Mutational series of a minibinder against a bacterial Rap1a immunity protein domain

The site on this bacterial Rap1a immunity protein domain-containing protein posed a problem of mixed chemistry. Aromatic and aliphatic side chains lay among amides and charged groups, so a binder had to cover nonpolar surface without leaving the polar neighbors unsatisfied. All structures and binding effects described here were computed, and none was measured.

Target sequence: MGDAMKRAGLLLVILLVATAQTTDFGQTRPGRTGTGGELVQDCTLYFEFLGRTGAGRDDTFDEDPFGMGYCAGLVRGVATVADSHLQNQVCLTNNATGPQAVWAVVQYLNNNPLTLSDPDAELVLRAMQSAFPCR

Starting minibinder, 91 residues: SELAKAIIDSVKKRHPDVDNIRVIKAPKGDVENDNISDDVKKSLGVLLRDKKTGKKVLVDLPASVIDEDDLEGALDKLAEMIKTMVEIARQ

The predicted pose of the binder on its target:
């Protein structure tokens, strides 16, 4: 067994690891890509849900509870991180409401349609920075 | 209001492929939240449904629509924003 066979085997392993690292590791659900285009749909429906009462609210919930939950969770998660660690970039104050934050996201996405292929969490942060500027 | 009626009539005329058109106000915050930008505080929204897909679209109105001398120009911009967001919803 020569050194050439050991080096070929190592190169093969390195190549296999390199190709494995190019997969869509971040994909968490079939048919979803975690982009602004999906986010605007989820948050539009969630915003409508937040503004309804009675049977209309239940009907809105039944349309896409996963999408609304996704919007609610992402917006809350980014807001929490921004409030805790990004206080020089986003100034949410104690009084920002859930509906205001969701509205800010939808407004940002409508006004920046060329960014809708960007990662959804990044767009949420930009939207909050736009709606709740420091100063 | 007369502005809301004008907006709804314009959207109906320009976009026969949508329905359930409502004009909504930006959500109110607590009185202590002074950090909210004017764009969020003063904006109106147009919520509608694409008949083709059943998907809902919410488009904000430029702040200028409320105080604009050129209402037709503002409605033209709204129509382009609605077209763009409906096309995105269809993808």
């Amino acid at each position: 067994m020569g050194d050439a066979m050991k080096r070929a085997g190592l190169l093969l392993v390195i190549l296999l690891v390199a190709t494995a690292q190019t997969t869509d590791f971040g994909q968490t659900r079939p048919g979803r890509t975690g982009t602004g285009g999906e986010l605007v749909q989820d948050c539009t429906l969630y915003f409508e849900f937040l503004g309804r009462t009675g049977a209309g609210r239940d009907d809105t919930f039944d349309e896409d509870p996963f999408g609304m939950g996704y919007c609610a969770g992402l917006v809350r998660g980014v807001a929490t991180v921004a409030d805790s660690h990004l206080q020089n970039q986003v100034c949410l104050t104690n009084n920002a409401t859930g509906p205001q934050a969701v509205w800010a996201v939808v407004q940002y996405l409508n006004n920046n349609p060329l960014t809708l292929s960007d990662p959804d969490a990044e767009l949420v942060l930009r939207a909050m920075q736009s709606a709740f500027p420091c100063r | 209001s007369e502005l809301a009626k004008a907006i709804i009539d314009s959207v109906k005329k320009r976009h026969p492929d949508v329905d359930n058109i409502r004009v909504i106000k930006a959500p109110k915050g607590d009185v202590e939240n002074d950090n909210i930008s004017d764009d969020v505080k003063k904006s109106l929204g147009v919520l509608l449904r694409d008949k083709k897909t059943g998907k809902k679209v919410l488009v904000d109105l430029p702040a200028s629509v409320i105080d604009e001398d050129d209402l037709e120009g503002a409605l033209d911009k709204l129509a382009e924003m609605i077209k763009t967001m409906v096309e995105i919803a269809r993808q």

1. The first round introduced V31D/N35G into a binder loop. V31 had no stable target contact, while N35 lay against target C91 and hydrogen-bonded to its backbone. Predicted binding was improved, and the variant became the running best. D31 hydrogen-bonded to target N95, and neighboring binder backbone groups bonded to target N95 and T93. Glycine may have let the loop settle differently, but neither mutation was tested alone.

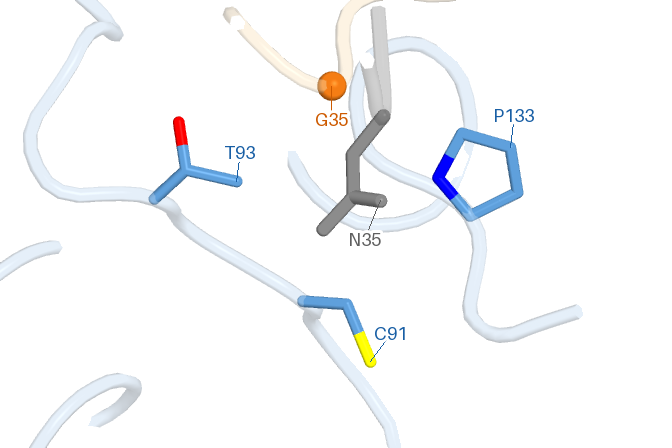
N35G, with the old side chain in gray, the new residue in orange, and target C91, T93 and P133 in blue. Each close-up shows one of several predicted models, with close polar atoms joined by dashes; a bond that most other predictions lack is treated as absent in the text.

2. D31I/I88M replaced the aspartate bonded to target N95 and a third-helix isoleucine resting on target L116. The pair was predicted to destabilize the complex greatly and was dropped. M88 still reached L116, but binder positions 30 and 31 both lost N95, suggesting that the loop mutation was the more costly.

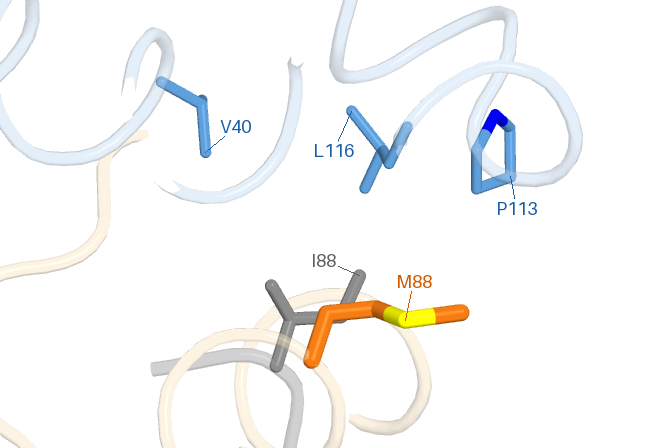
I88M, shown with target V40, P113 and L116.

3. V59I enlarged a residue in the binder's third strand that only grazed target N110. The variant was far inferior by the score and was not kept. Isoleucine made the same marginal contact, so the contacts did not explain the loss.

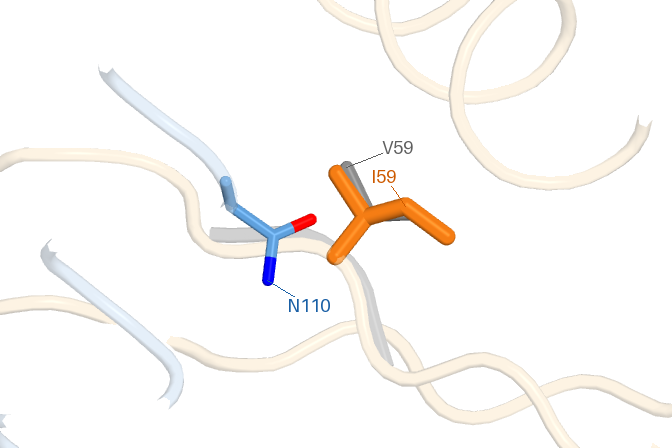
V59I beside target N110.

4. V57H, in the same strand, replaced a valine in faint contact with target T44. This design was predicted to bind more tightly and became the running best. Histidine only brushed target Q41 and T44, but binder K55 now met Q41 and binder M85 met target L116, while binder D31 lost its hydrogen bond. The benefit may therefore have been indirect.

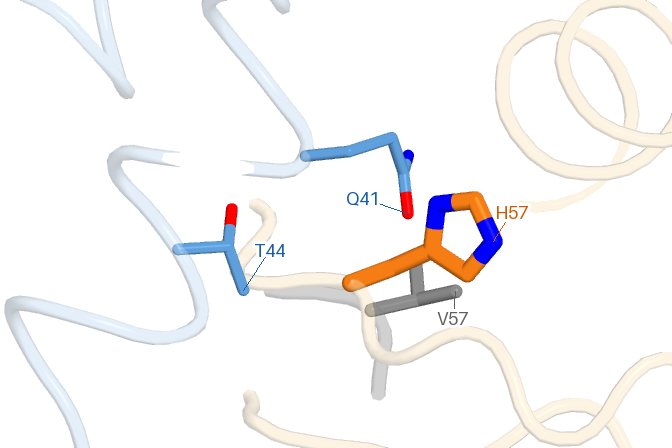
V57H near target Q41 and T44.

5. D30G removed a loop side chain that lay against target N95, at a position also joined to N95 backbone to backbone. Predicted binding was essentially unchanged, and D30 was retained. Glycine preserved the backbone bond and binder D31 regained its bond to N95, so the side chain at position 30 appeared dispensable.

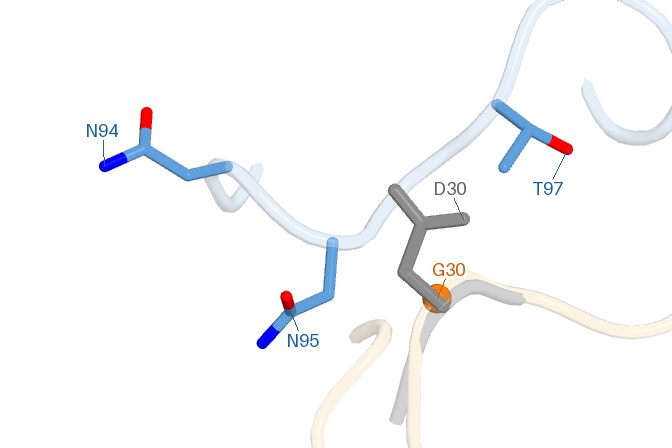
D30G, shown with target N94, N95 and T97.

6. A26W/K56N altered a loop alanine resting on target W103 and a third-strand lysine salt-bridged to target E48 and E63. Predicted binding was sharply reduced, and both mutations were discarded. The variant could not be placed reliably on the target. Crowding by tryptophan and loss of the positive charge were both plausible causes.

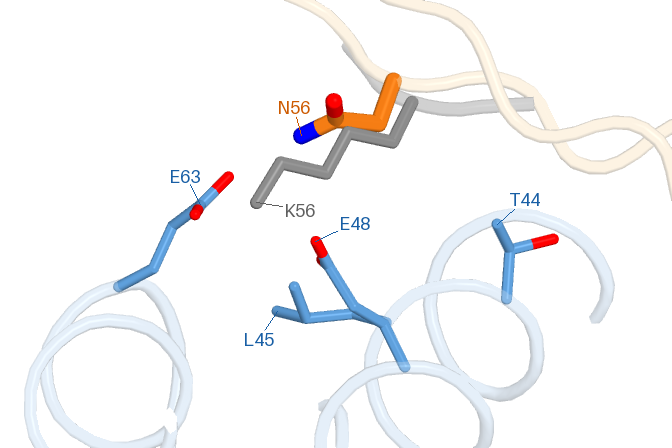
K56N, overlaid on the earlier design's pose, with target T44, L45, E48 and E63.

7. V40I added a methyl group in the binder's second helix, where valine contacted target A104 and A131. The variant was comparable by the score, and the running best stood. Isoleucine kept A131 and exchanged A104 for target Q107, apparently an even trade.

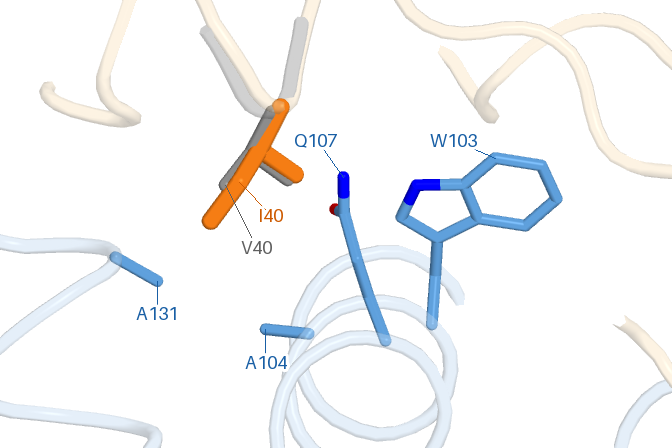
Binder mutation V40I among target W103, A104, Q107 and A131.

8. S43Y replaced a loop serine that hydrogen-bonded to target W103. The design was predicted to bind much more weakly and was set aside. Tyrosine lay against target Q107 without the W103 bond, and other binder residues lost contacts with target N110, N111 and P113. Despite some gains elsewhere, the ring may have been too bulky for close approach to this helix.

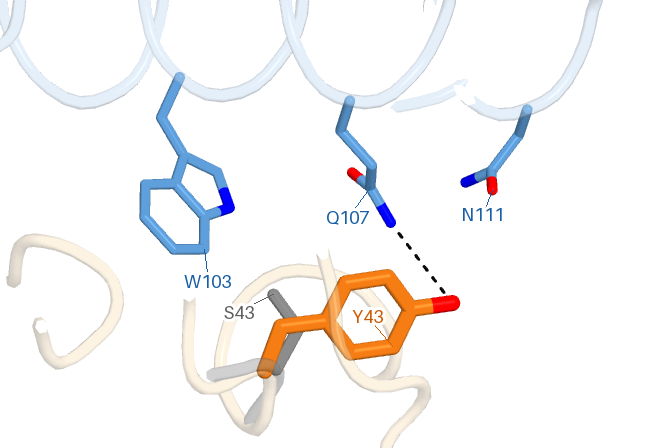
S43Y, shown with target W103, Q107 and N111.

9. D60V changed a third-strand aspartate that contacted target Q107, bonded to it through the backbone, and hydrogen-bonded to target N111. The mutation was predicted to stabilize the complex and was carried forward. Valine packed against target W103 and Q107, with backbone hydrogen bonds to N110 and N111, while binder I24 gained contact with target F47 and W103. A nonpolar side chain probably suited the tryptophan's surroundings better than a carboxylate, which is costly to strip of water.

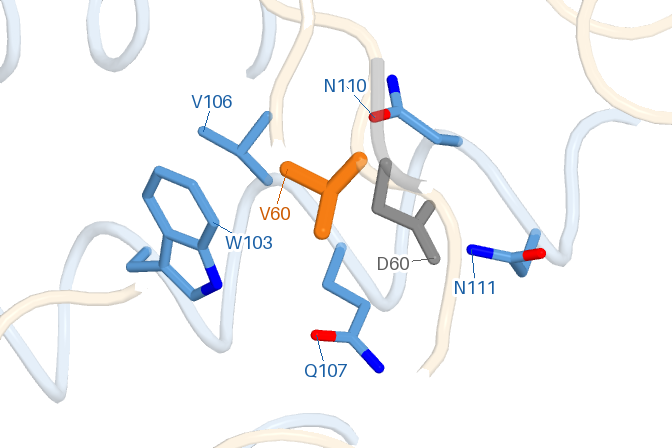
D60V beside target W103, V106, Q107, N110 and N111.

10. In S37A/T84A, the loop serine had touched target P133 and shared a backbone hydrogen bond with target A131, while the third-helix threonine had rested on target P113. Predicted binding was about the same, and the pair was not adopted. A37 kept the backbone bond, which needs no hydroxyl. A84 lost P113, but binder M85 picked it up, perhaps in compensation.

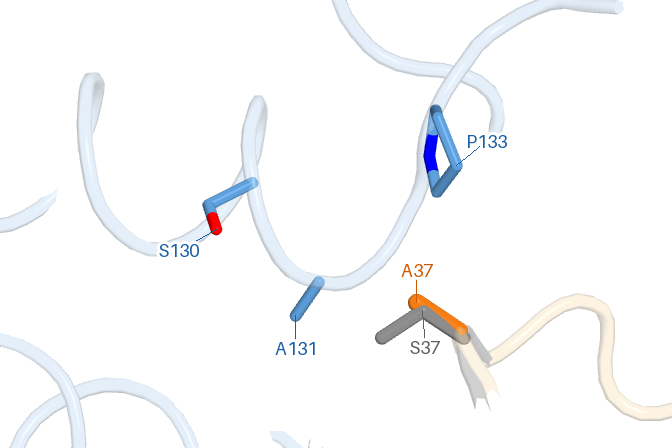
S37A near target S130, A131 and P133.

11. G29N/D31S changed a loop glycine that skimmed target N95, T97 and Q100, and the aspartate lying against N95. The variant was roughly level by the score and was not retained. Both new residues hydrogen-bonded to N95, and N29 also bonded to Q100. Binder D30 lost its hold on N95, which may have canceled these gains.

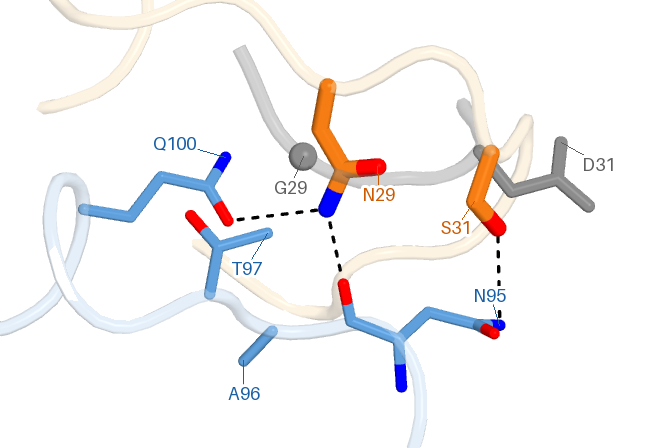
G29N/D31S, shown with target N95, A96, T97 and Q100.

12. R22K replaced a first-strand arginine that formed a salt bridge with target E48 but also lay near the like charge of target R52. No appreciable change in binding was predicted, and arginine stayed. Lysine made no lasting contact, so attraction and repulsion may have been lost together.

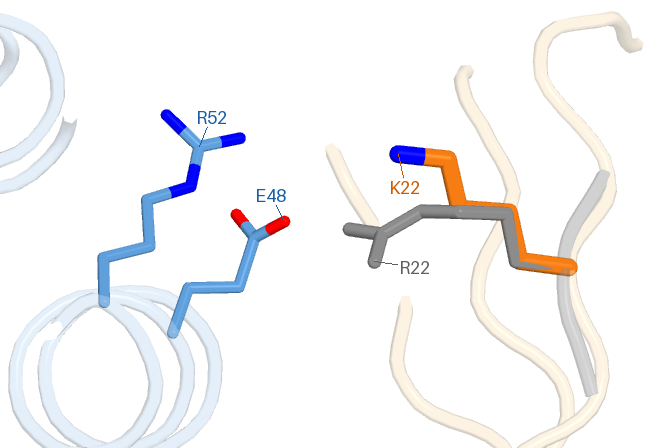
R22K near target E48 and R52.

13. T84L placed a larger, nonpolar residue where the third-helix threonine touched target P113. The complex was predicted to be about equally stable, leaving the running best in place. Leucine also touched P113, while binder M85 lost target V40. Together with round 10, this suggested a tolerant position.

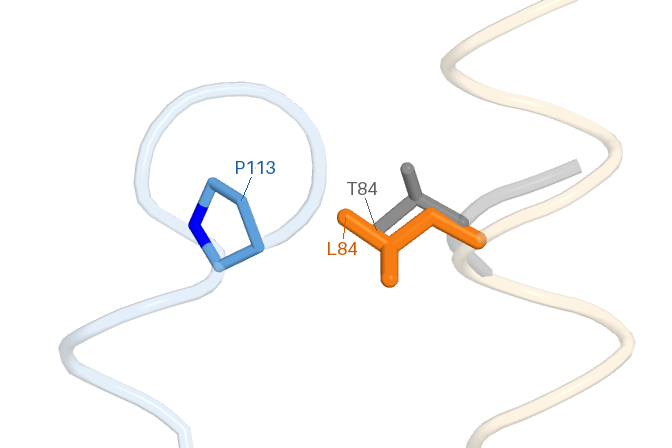
T84L beside target P113.

14. K56R exchanged the lysine that lay against target L45 and E48 and paired with the charges of target E48 and E63. Predicted binding was effectively unchanged, and lysine was kept. Arginine lost L45 but preserved the salt bridges, consistent with charge mattering more than shape here.

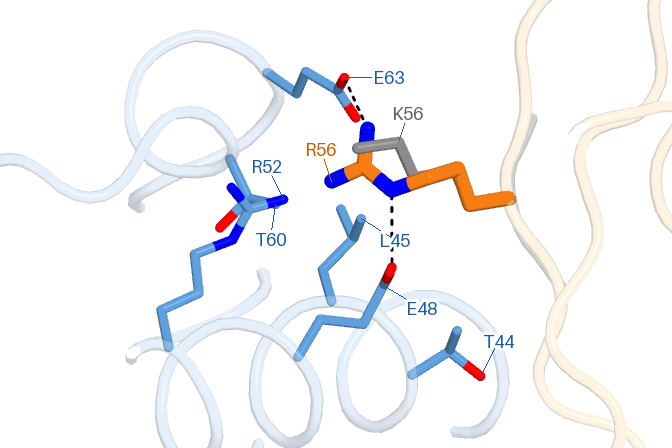
K56R among target T44, L45, E48, R52, T60 and E63.

15. S43L/M85N replaced the serine now bonded to target W103 and Q107, and a third-helix methionine contacting target V40 and L116. The variant was far inferior by the score and was rejected. L43 touched Q107 without the serine's hydrogen bonds, and N85 traded nonpolar packing for a bond to target N110. The change at position 43 resembled round 8, although either mutation could have contributed.

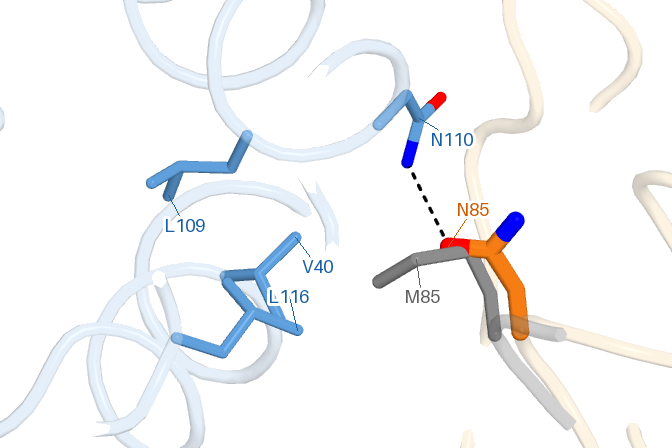
M85N, shown with target V40, L109, N110 and L116.

16. D30T/G45V altered the loop aspartate whose backbone bonded to target N95, and a second-strand glycine in slight contact with target W103. The pair was predicted to destabilize the complex severely and was not carried forward. No reliable binding geometry emerged. Because position 30 had tolerated glycine, crowding by valine near W103 seemed the likelier cause, but an effect of the branched threonine was not excluded.

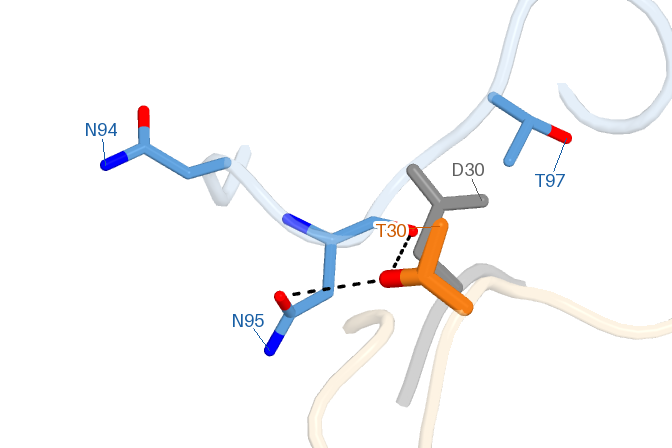
D30T near target N94, N95 and T97.

The best design overall came from round 9 and carried V31D/N35G/V57H/D60V. It was predicted to bind far more tightly than the starting design, and its interface was modelled with confidence.

Final sequence: SELAKAIIDSVKKRHPDVDNIRVIKAPKGDDENDGISDDVKKSLGVLLRDKKTGKKHLVVLPASVIDEDDLEGALDKLAEMIKTMVEIARQ

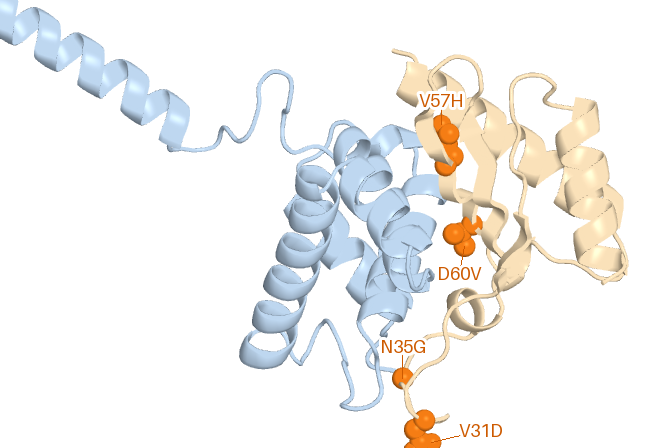
The whole final complex, with the target in pale blue, the binder in pale orange, and side chains that differ from the start as orange spheres.

The predictions favored nonpolar cover for target W103 and its neighbors, including F47, supplied by binder I24, A26, P27, L58 and V60. Of these, only position 60 was tested alone, and valine was preferred to aspartate. Binder I36 and V40 extended the packing to target A131, and binder M85 and I88 to target L116. At the polar margins, the favored designs had a small hydrogen-bonding serine at binder position 43, lysine or arginine at 56 facing target E48 and E63, and histidine rather than valine at 57. Their loop, with glycine at 35 and a polar residue at 31, made backbone hydrogen bonds to target T93 and N95.

Binder positions 22, 37, 40 and 84 tolerated the substitutions tried without predicted gain. The predictions argued against bulk at position 43 and isoleucine at 59. With less certainty, because these mutations came in pairs, they also disfavored larger residues at 26 and 45 beside target W103, a nonpolar residue at 31, loss of the charge at 56, and a short polar residue at 85.